The binder covers a patch of pyridoxamine 5'-phosphate oxidase from Anaerosporobacter where strands present nonpolar side chains, bordered by polar and charged loops and parts of helices. The starting design, a 91-residue minibinder, meets this surface with its third and fourth helices and its tail. All structures here are modeled, and the effects on binding are estimates that no experiment has tested.

Target sequence: MGQNCERTLTPDEIIWVLDRTNICRLGVAEDNQPFVLPMFYTYCANPDQITFRLLSRTNGLKMRCISVNGLVCIEVDIPVNGGFASVIGFGNAIIRCIGVDDCYNRRDEIEVCVFDITGRFYPSCL

Starting binder: GAQDILVQMFQAVSNKIKAEGKIPTLKEAEKKVEKYYKKFKKKIKEEIGDEELLKEFESDFKVFKPYIVKLFANGNVDAIQFKALLAGFND

This is the structural model for those sequences.
Amino acid sequence: MGQNCERTLTPDEIIWVLDRTNICRLGVAEDNQPFVLPMFYTYCANPDQITFRLLSRTNGLKMRCISVNGLVCIEVDIPVNGGFASVIGFGNAIIRCIGVDDCYNRRDEIEVCVFDITGRFYPSCL
Amino acid sequence: GAQDILVQMFQAVSNKIKAEGKIPTLKEAEKKVEKYYKKFKKKIKEEIGDEELLKEFESDFKVFKPYIVKLFANGNVDAIQFKALLAGFND
Repeated sequence: MGQNCERTLTPDEIIWVLDRTNICRLGVAEDNQPFVLPMFYTYCANPDQITFRLLSRTNGLKMRCISVNGLVCIEVDIPVNGGFASVIGFGNAIIRCIGVDDCYNRRDEIEVCVFDITGRFYPSCL
Repeated sequence: GAQDILVQMFQAVSNKIKAEGKIPTLKEAEKKVEKYYKKFKKKIKEEIGDEELLKEFESDFKVFKPYIVKLFANGNVDAIQFKALLAGFND
């Protein structure tokens, strides 16, 4: 990624970026009002599908948004040698219950099935 | 609350990592996180004496431990950033 020109990331480079952090920004919407929240993520990828899994408390703003409108955006970025890499994915979110903790609180996960994902490399000018 | 104590624990681990001057491996980060987790559990039990807070802290740690460990292994030592991620989880 140490290129001296701005460029589009390859699919392998997108995976490389996703492996080097567990922080994303999740974009959700309610009645055309966007909201952006920082989130922990994991992901899995196979040849036809990237799926993000986002850790979330049950209920709240993002869960209300997703229950009405599952169209979401995920942004991930990291500094890299010679610049900066950014990945943006668009997907459909669903809420999955993944268990109940020792205090009987429901533990949920937002599963985002990505239908479009792109990445960019931006070189350092210095 | 329990999340505030978790942030304090994160800051303590962060201070240790910064003093050592290198990014830990996943194994090294896990060991440090577990060490400070035990210290903060003891603090809640003996100094604060709040059994409900201890249960909440233990529950929160189980949830967030793998994410905290990976943050440190990726060189993310900023406790304010961690606090923002907890706010994202809560929202």

Each variant is compared with the parent sequence, the best design up to that point.

The binder carrying Phe82 to Asn shows a predicted loss of affinity. Phe82, in the fourth helix, rests against the target's Phe40, and with Asn the model cannot place the binder reliably. A small polar amide is probably a poor partner for that ring.

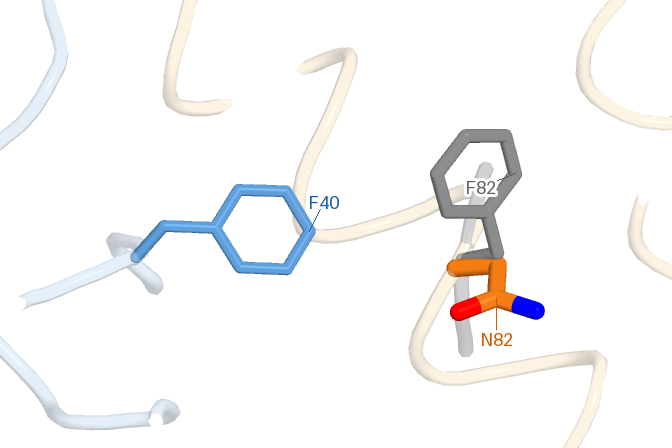
Phe82 to Asn near the target's Phe40, with the old side chain gray, the new one orange and target residues blue. Only one of the repeated predictions is pictured each time, with dashes for its possible hydrogen bonds; only those that persist from model to model count as bonds in the text.

If the binder undergoes Leu85 to Trp, its complex is expected to form less readily. Leu85, also in the fourth helix, nestles among the target's Ile23, Pro38, Met39 and Phe40. Trp leaves the binding arrangement uncertain, perhaps because the indole is too bulky for the space.

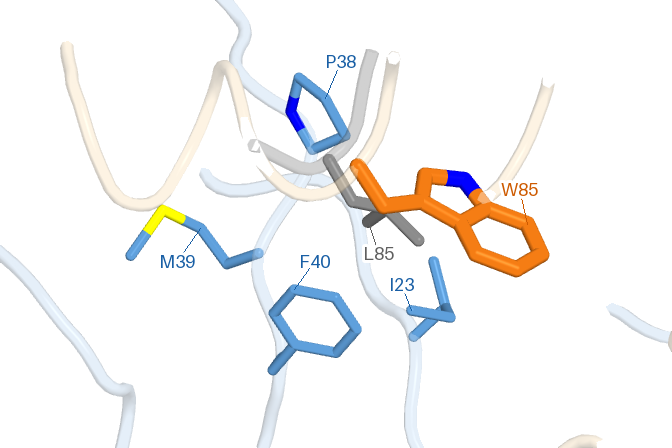
Leu85 to Trp among the target's Ile23, Pro38, Met39 and Phe40.

For Leu85 to Trp together with Asn90 to Glu, the model expects binding to fall. Asn90 hydrogen-bonds to the target's Arg57, which could in principle pair with Glu, but again no dependable complex emerges. Trp is already unfavorable alone, so this says little about Glu.

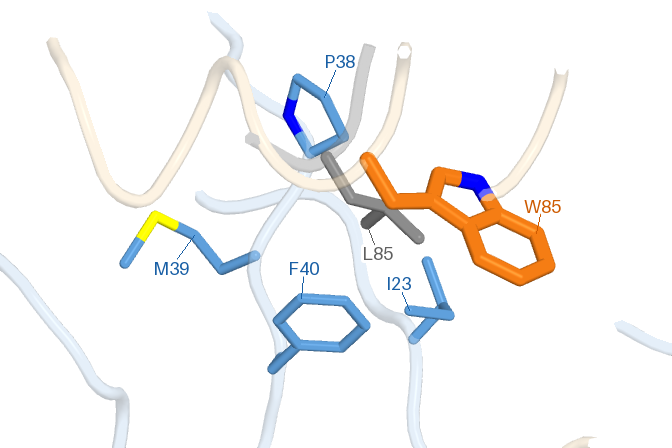
Leu85 to Trp in the double variant, with the target's Ile23, Pro38, Met39 and Phe40.

The Lys55 to Asn change seems to do little to predicted binding. The binder's Lys55, in the third helix, only grazes the target's Cys103, and Asn makes no lasting contact. The parent sequence stays.

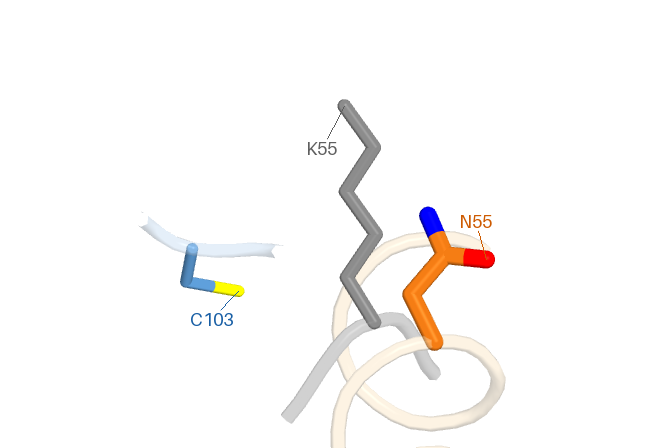
Lys55 to Asn near the target's Cys103.

Relative to the parent sequence, Lys70 to Asp seems to disfavor complex formation in the model. Lys70 extends from the third helix to lie against the target's Asn22, which the shorter Asp scarcely reaches. A negative charge near the target's Asp19 may add to the cost.

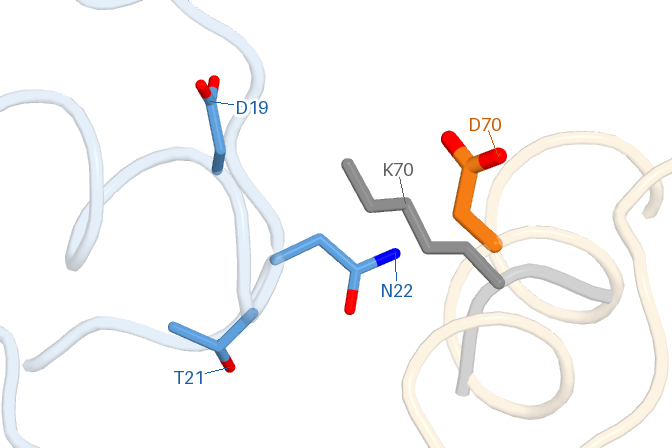
Lys70 to Asp beside the target's Asp19, Thr21 and Asn22.

Once Gly88 to Leu is made, the binder is predicted to grip more loosely. Leu keeps this fourth-helix position's backbone hydrogen bond to the target's Lys62 and adds contact with Pro38. However, the binder's Phe89 loses its own bond to that lysine, and Asp91 leaves the target's Leu37. The added side chain may displace the tail.

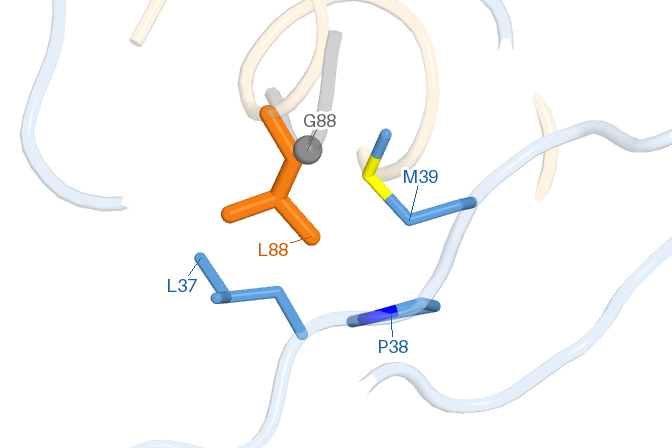
Gly88 to Leu beside the target's Leu37, Pro38 and Met39.

With Phe89 to Met and Asp91 to Asn, the binder shows a computed loss of affinity. Phe89 lies along the target's Leu55, Ser56 and Arg57, while Asp91, in the tail, touches Leu37 and bonds backbone to backbone with the target's Leu61 and Lys62. The variant has no trustworthy placement. Losing the ring is a plausible cause, but the substitutions cannot be separated.

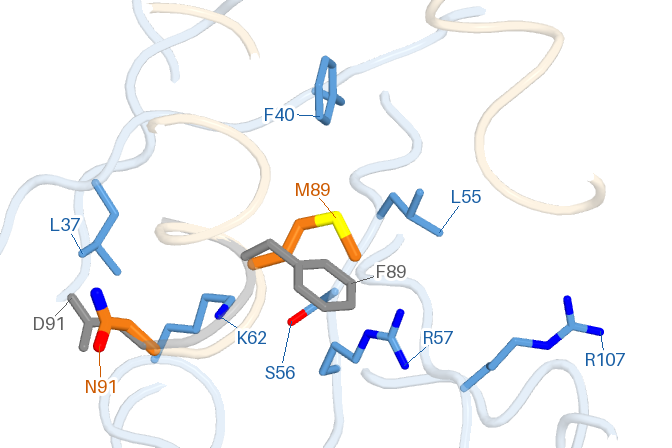
Phe89 to Met and Asp91 to Asn, with the target's Leu37, Phe40, Leu55, Ser56, Arg57, Lys62 and Arg107.

If the binder undergoes Asp60 to Gln, its complex is predicted to form about as readily. Asp60, in the third helix, only brushes the target's Arg107, and Gln has no persistent partner. That charge appears to contribute little, and the substitution is not kept.

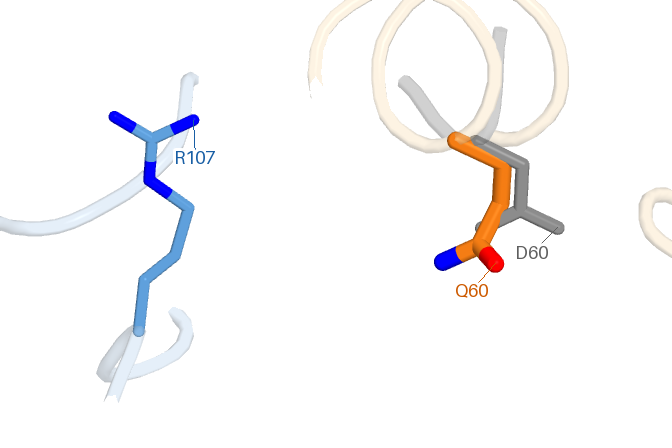
Asp60 to Gln near the target's Arg107.

For Phe82 to Ile, the model expects binding to fall. Ile does not keep hold of the target's Phe40. The binder's Ile68 picks up contact with that ring, while Ser59 loses its hydrogen bond to the target's Asp101. Taken with the Asn variant, this suggests that position 82 needs the reach or flat face of Phe.

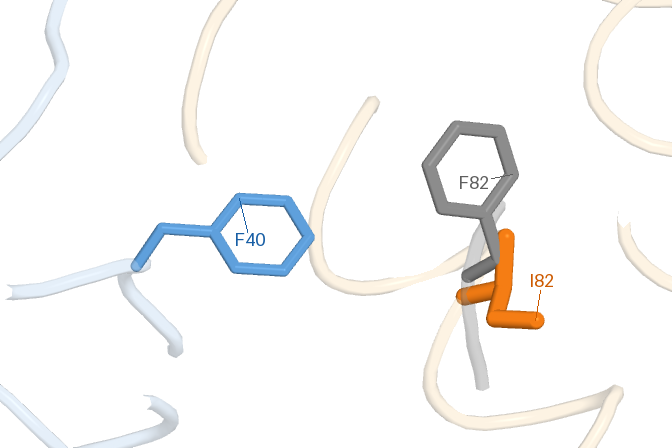
Phe82 to Ile near the target's Phe40.

Combining Tyr67 to Leu with Phe89 to Leu seems to hurt predicted binding badly. Tyr67, in the third helix, covers the target's Phe40 and Leu55 and makes a backbone hydrogen bond to Asn22, while Phe89 also meets Leu55. Without these rings the model finds no convincing complex. Leucines may cover too little surface, though the share of each is unknown.

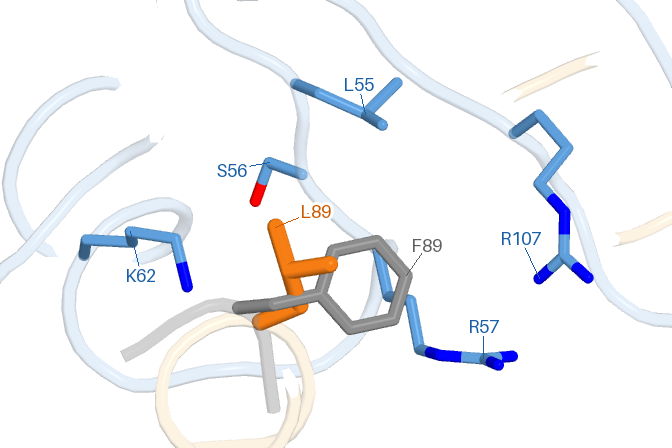
Phe89 to Leu in the double variant, with the target's Leu55, Ser56, Arg57, Lys62 and Arg107.

Relative to the parent sequence, Val63 to Ile with Phe89 to Tyr seems to favor complex formation strongly in the model. Ile63, in the third helix, meets the target's Leu55 and Arg107 as Val did. Tyr89 preserves the contacts of Phe, including backbone bonds to the target's Arg57 and Lys62, and the binder's Ser59 lets go of Asp101. Slightly larger side chains may fit more snugly, but the contacts do not explain so large a gain or assign it to either substitution. Both enter the parent sequence.

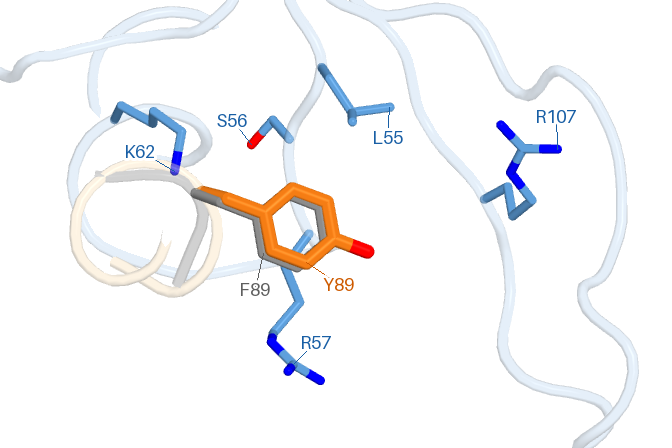
Phe89 to Tyr in the double variant, with the target's Leu55, Ser56, Arg57, Lys62 and Arg107.

Once Gly88 to Asp is made, the binder is expected to grip more loosely than the new parent sequence. Like Leu, Asp touches the target's Pro38 and keeps its backbone bond, while Tyr89 loses its bond to the target's Lys62 and Asp91 leaves Leu37. The binder's Gln81 also parts from Ile23. Such different side chains causing similar disruption points to a lack of room.

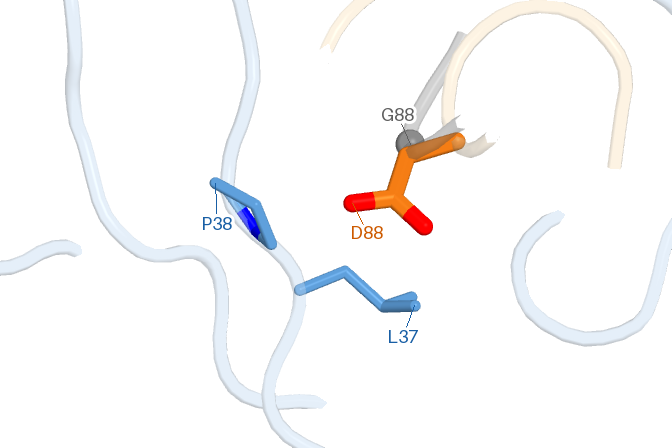
Gly88 to Asp beside the target's Leu37 and Pro38.

The binder carrying Leu71 to Thr shows a predicted gain in affinity. Leu71, in the third helix, leans on the target's Asn22, Ile23 and Phe40. Thr trades that packing for a hydrogen bond to Asn22, and the binder's Gln81 loses contact with Ile23. A small hydroxyl side chain apparently suits this polar border better. Thr71 is carried forward.

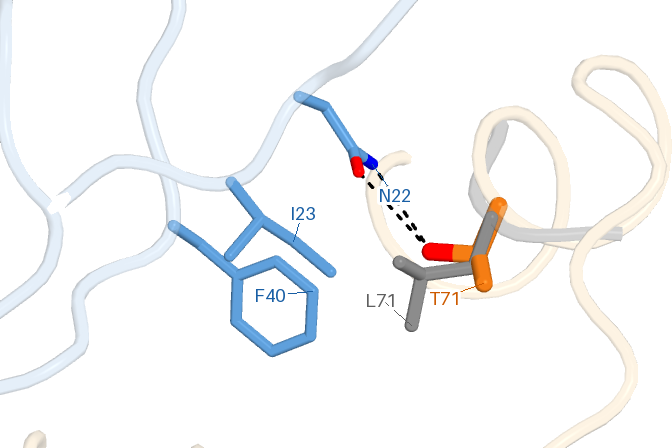
Leu71 to Thr beside the target's Asn22, Ile23 and Phe40.

If the binder undergoes Phe64 to His, its complex is expected to form about as readily. Phe64, in the third helix, touches the target's Phe40 and Leu55, and His retains only Leu55. Other binder residues may cover Phe40 well enough. Phe64 stays.

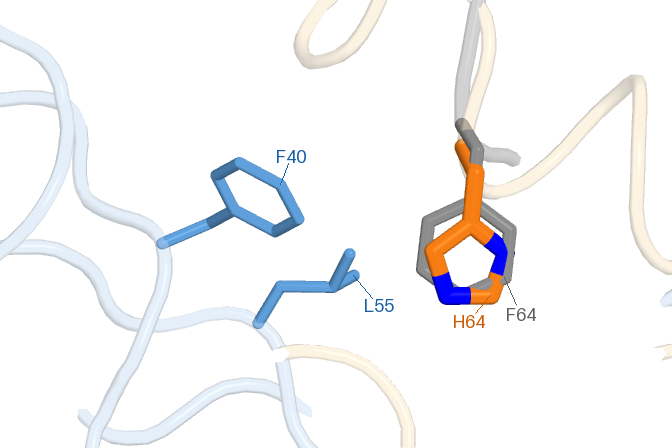
Phe64 to His near the target's Phe40 and Leu55.

For Ile63 to Glu, the model expects binding to hold. Glu still meets the target's Leu55 but loses Arg107 despite their opposite charges, and the binder's Lys62 loses its salt bridge to Asp102. This tolerance hints that Tyr89 matters more in the earlier pair, without proving it. Ile63 is retained.

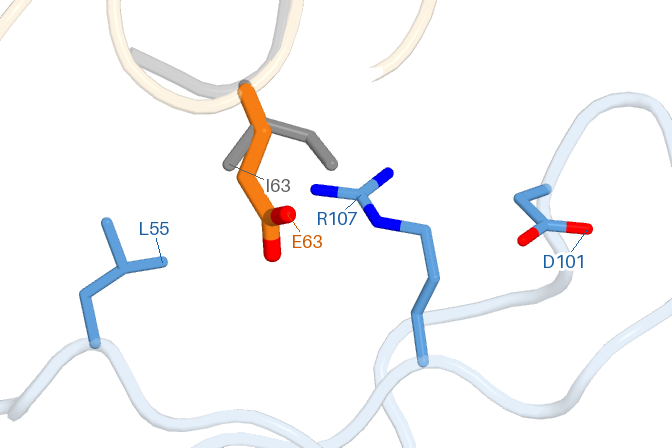
Ile63 to Glu near the target's Leu55, Asp101 and Arg107.

The Lys55 to Ile change seems to make little difference to predicted binding. Lys skims the target's Asp102 and Cys103, Ile skims only Cys103, and the binder's Gln81 regains Ile23. As with Asn, the position looks peripheral, and Lys remains.

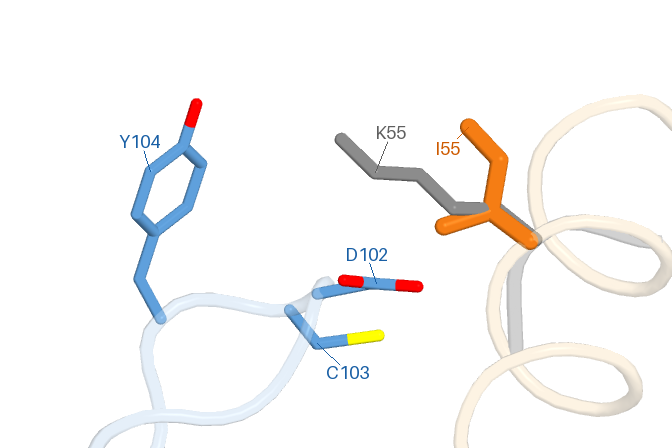
Lys55 to Ile near the target's Asp102, Cys103 and Tyr104.

Relative to the parent sequence, Asp91 to Gln seems to favor complex formation in the model. Gln keeps the tail's contact with the target's Leu37 and its backbone bond to Leu61, so the contacts leave the gain unexplained. A longer, neutral side chain may sit more comfortably beside those leucines. Gln91 is kept.

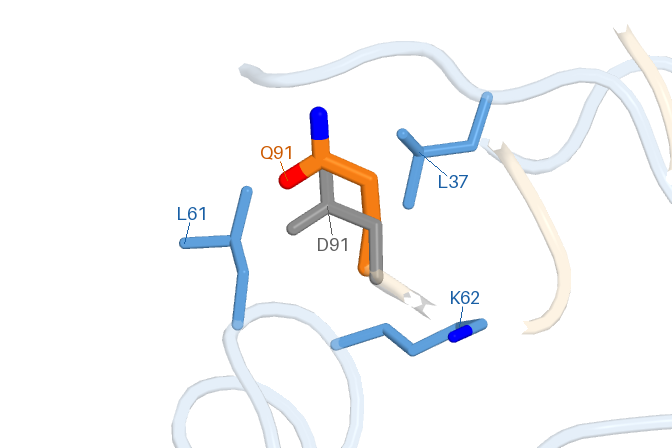
Asp91 to Gln beside the target's Leu37, Leu61 and Lys62.

The best design overall combines Val63 to Ile, Leu71 to Thr, Phe89 to Tyr and Asp91 to Gln. It is predicted to bind far better than the start, with a confidently modeled interface in which Tyr89 also hydrogen-bonds to the target's Arg107, and Lys70 to the backbone of Asp19.

Final binder: GAQDILVQMFQAVSNKIKAEGKIPTLKEAEKKVEKYYKKFKKKIKEEIGDEELLKEFESDFKIFKPYIVKTFANGNVDAIQFKALLAGYNQ

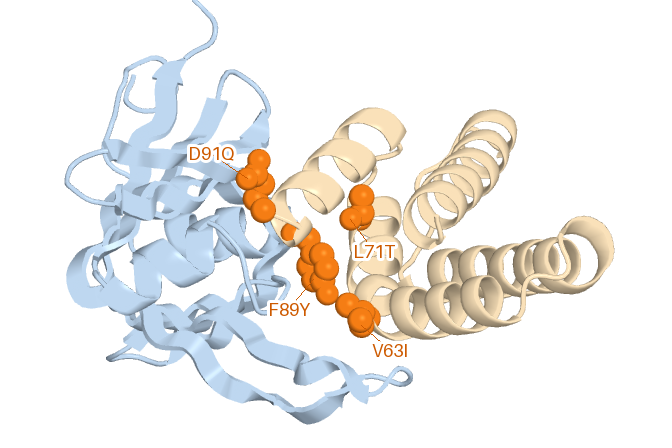
The whole final complex, with the target pale blue, the binder pale orange and side chains that differ from the start as orange spheres.

The predictions favor a binder that covers the target's Phe40 and Leu55 and the strand surface around Pro38 with well-fitted hydrophobic side chains. On the binder, that means Phe82, Leu85 and probably the aromatic Tyr67 and Tyr89, although those tyrosines are never tested singly. Toward the target's Asn22, the model prefers the long Lys70 and the small, hydrogen-bonding Thr71. Gly88 and Gln91 suit a tail that lies close to the target's Leu37, Leu61 and Lys62. Binder positions 55, 60, 63 and 64 tolerate the alternatives tried. The predictions argue against Asn or Ile at 82, extra bulk at 85 or 88, Asp at 70, and removing the rings at 67 and 89 together.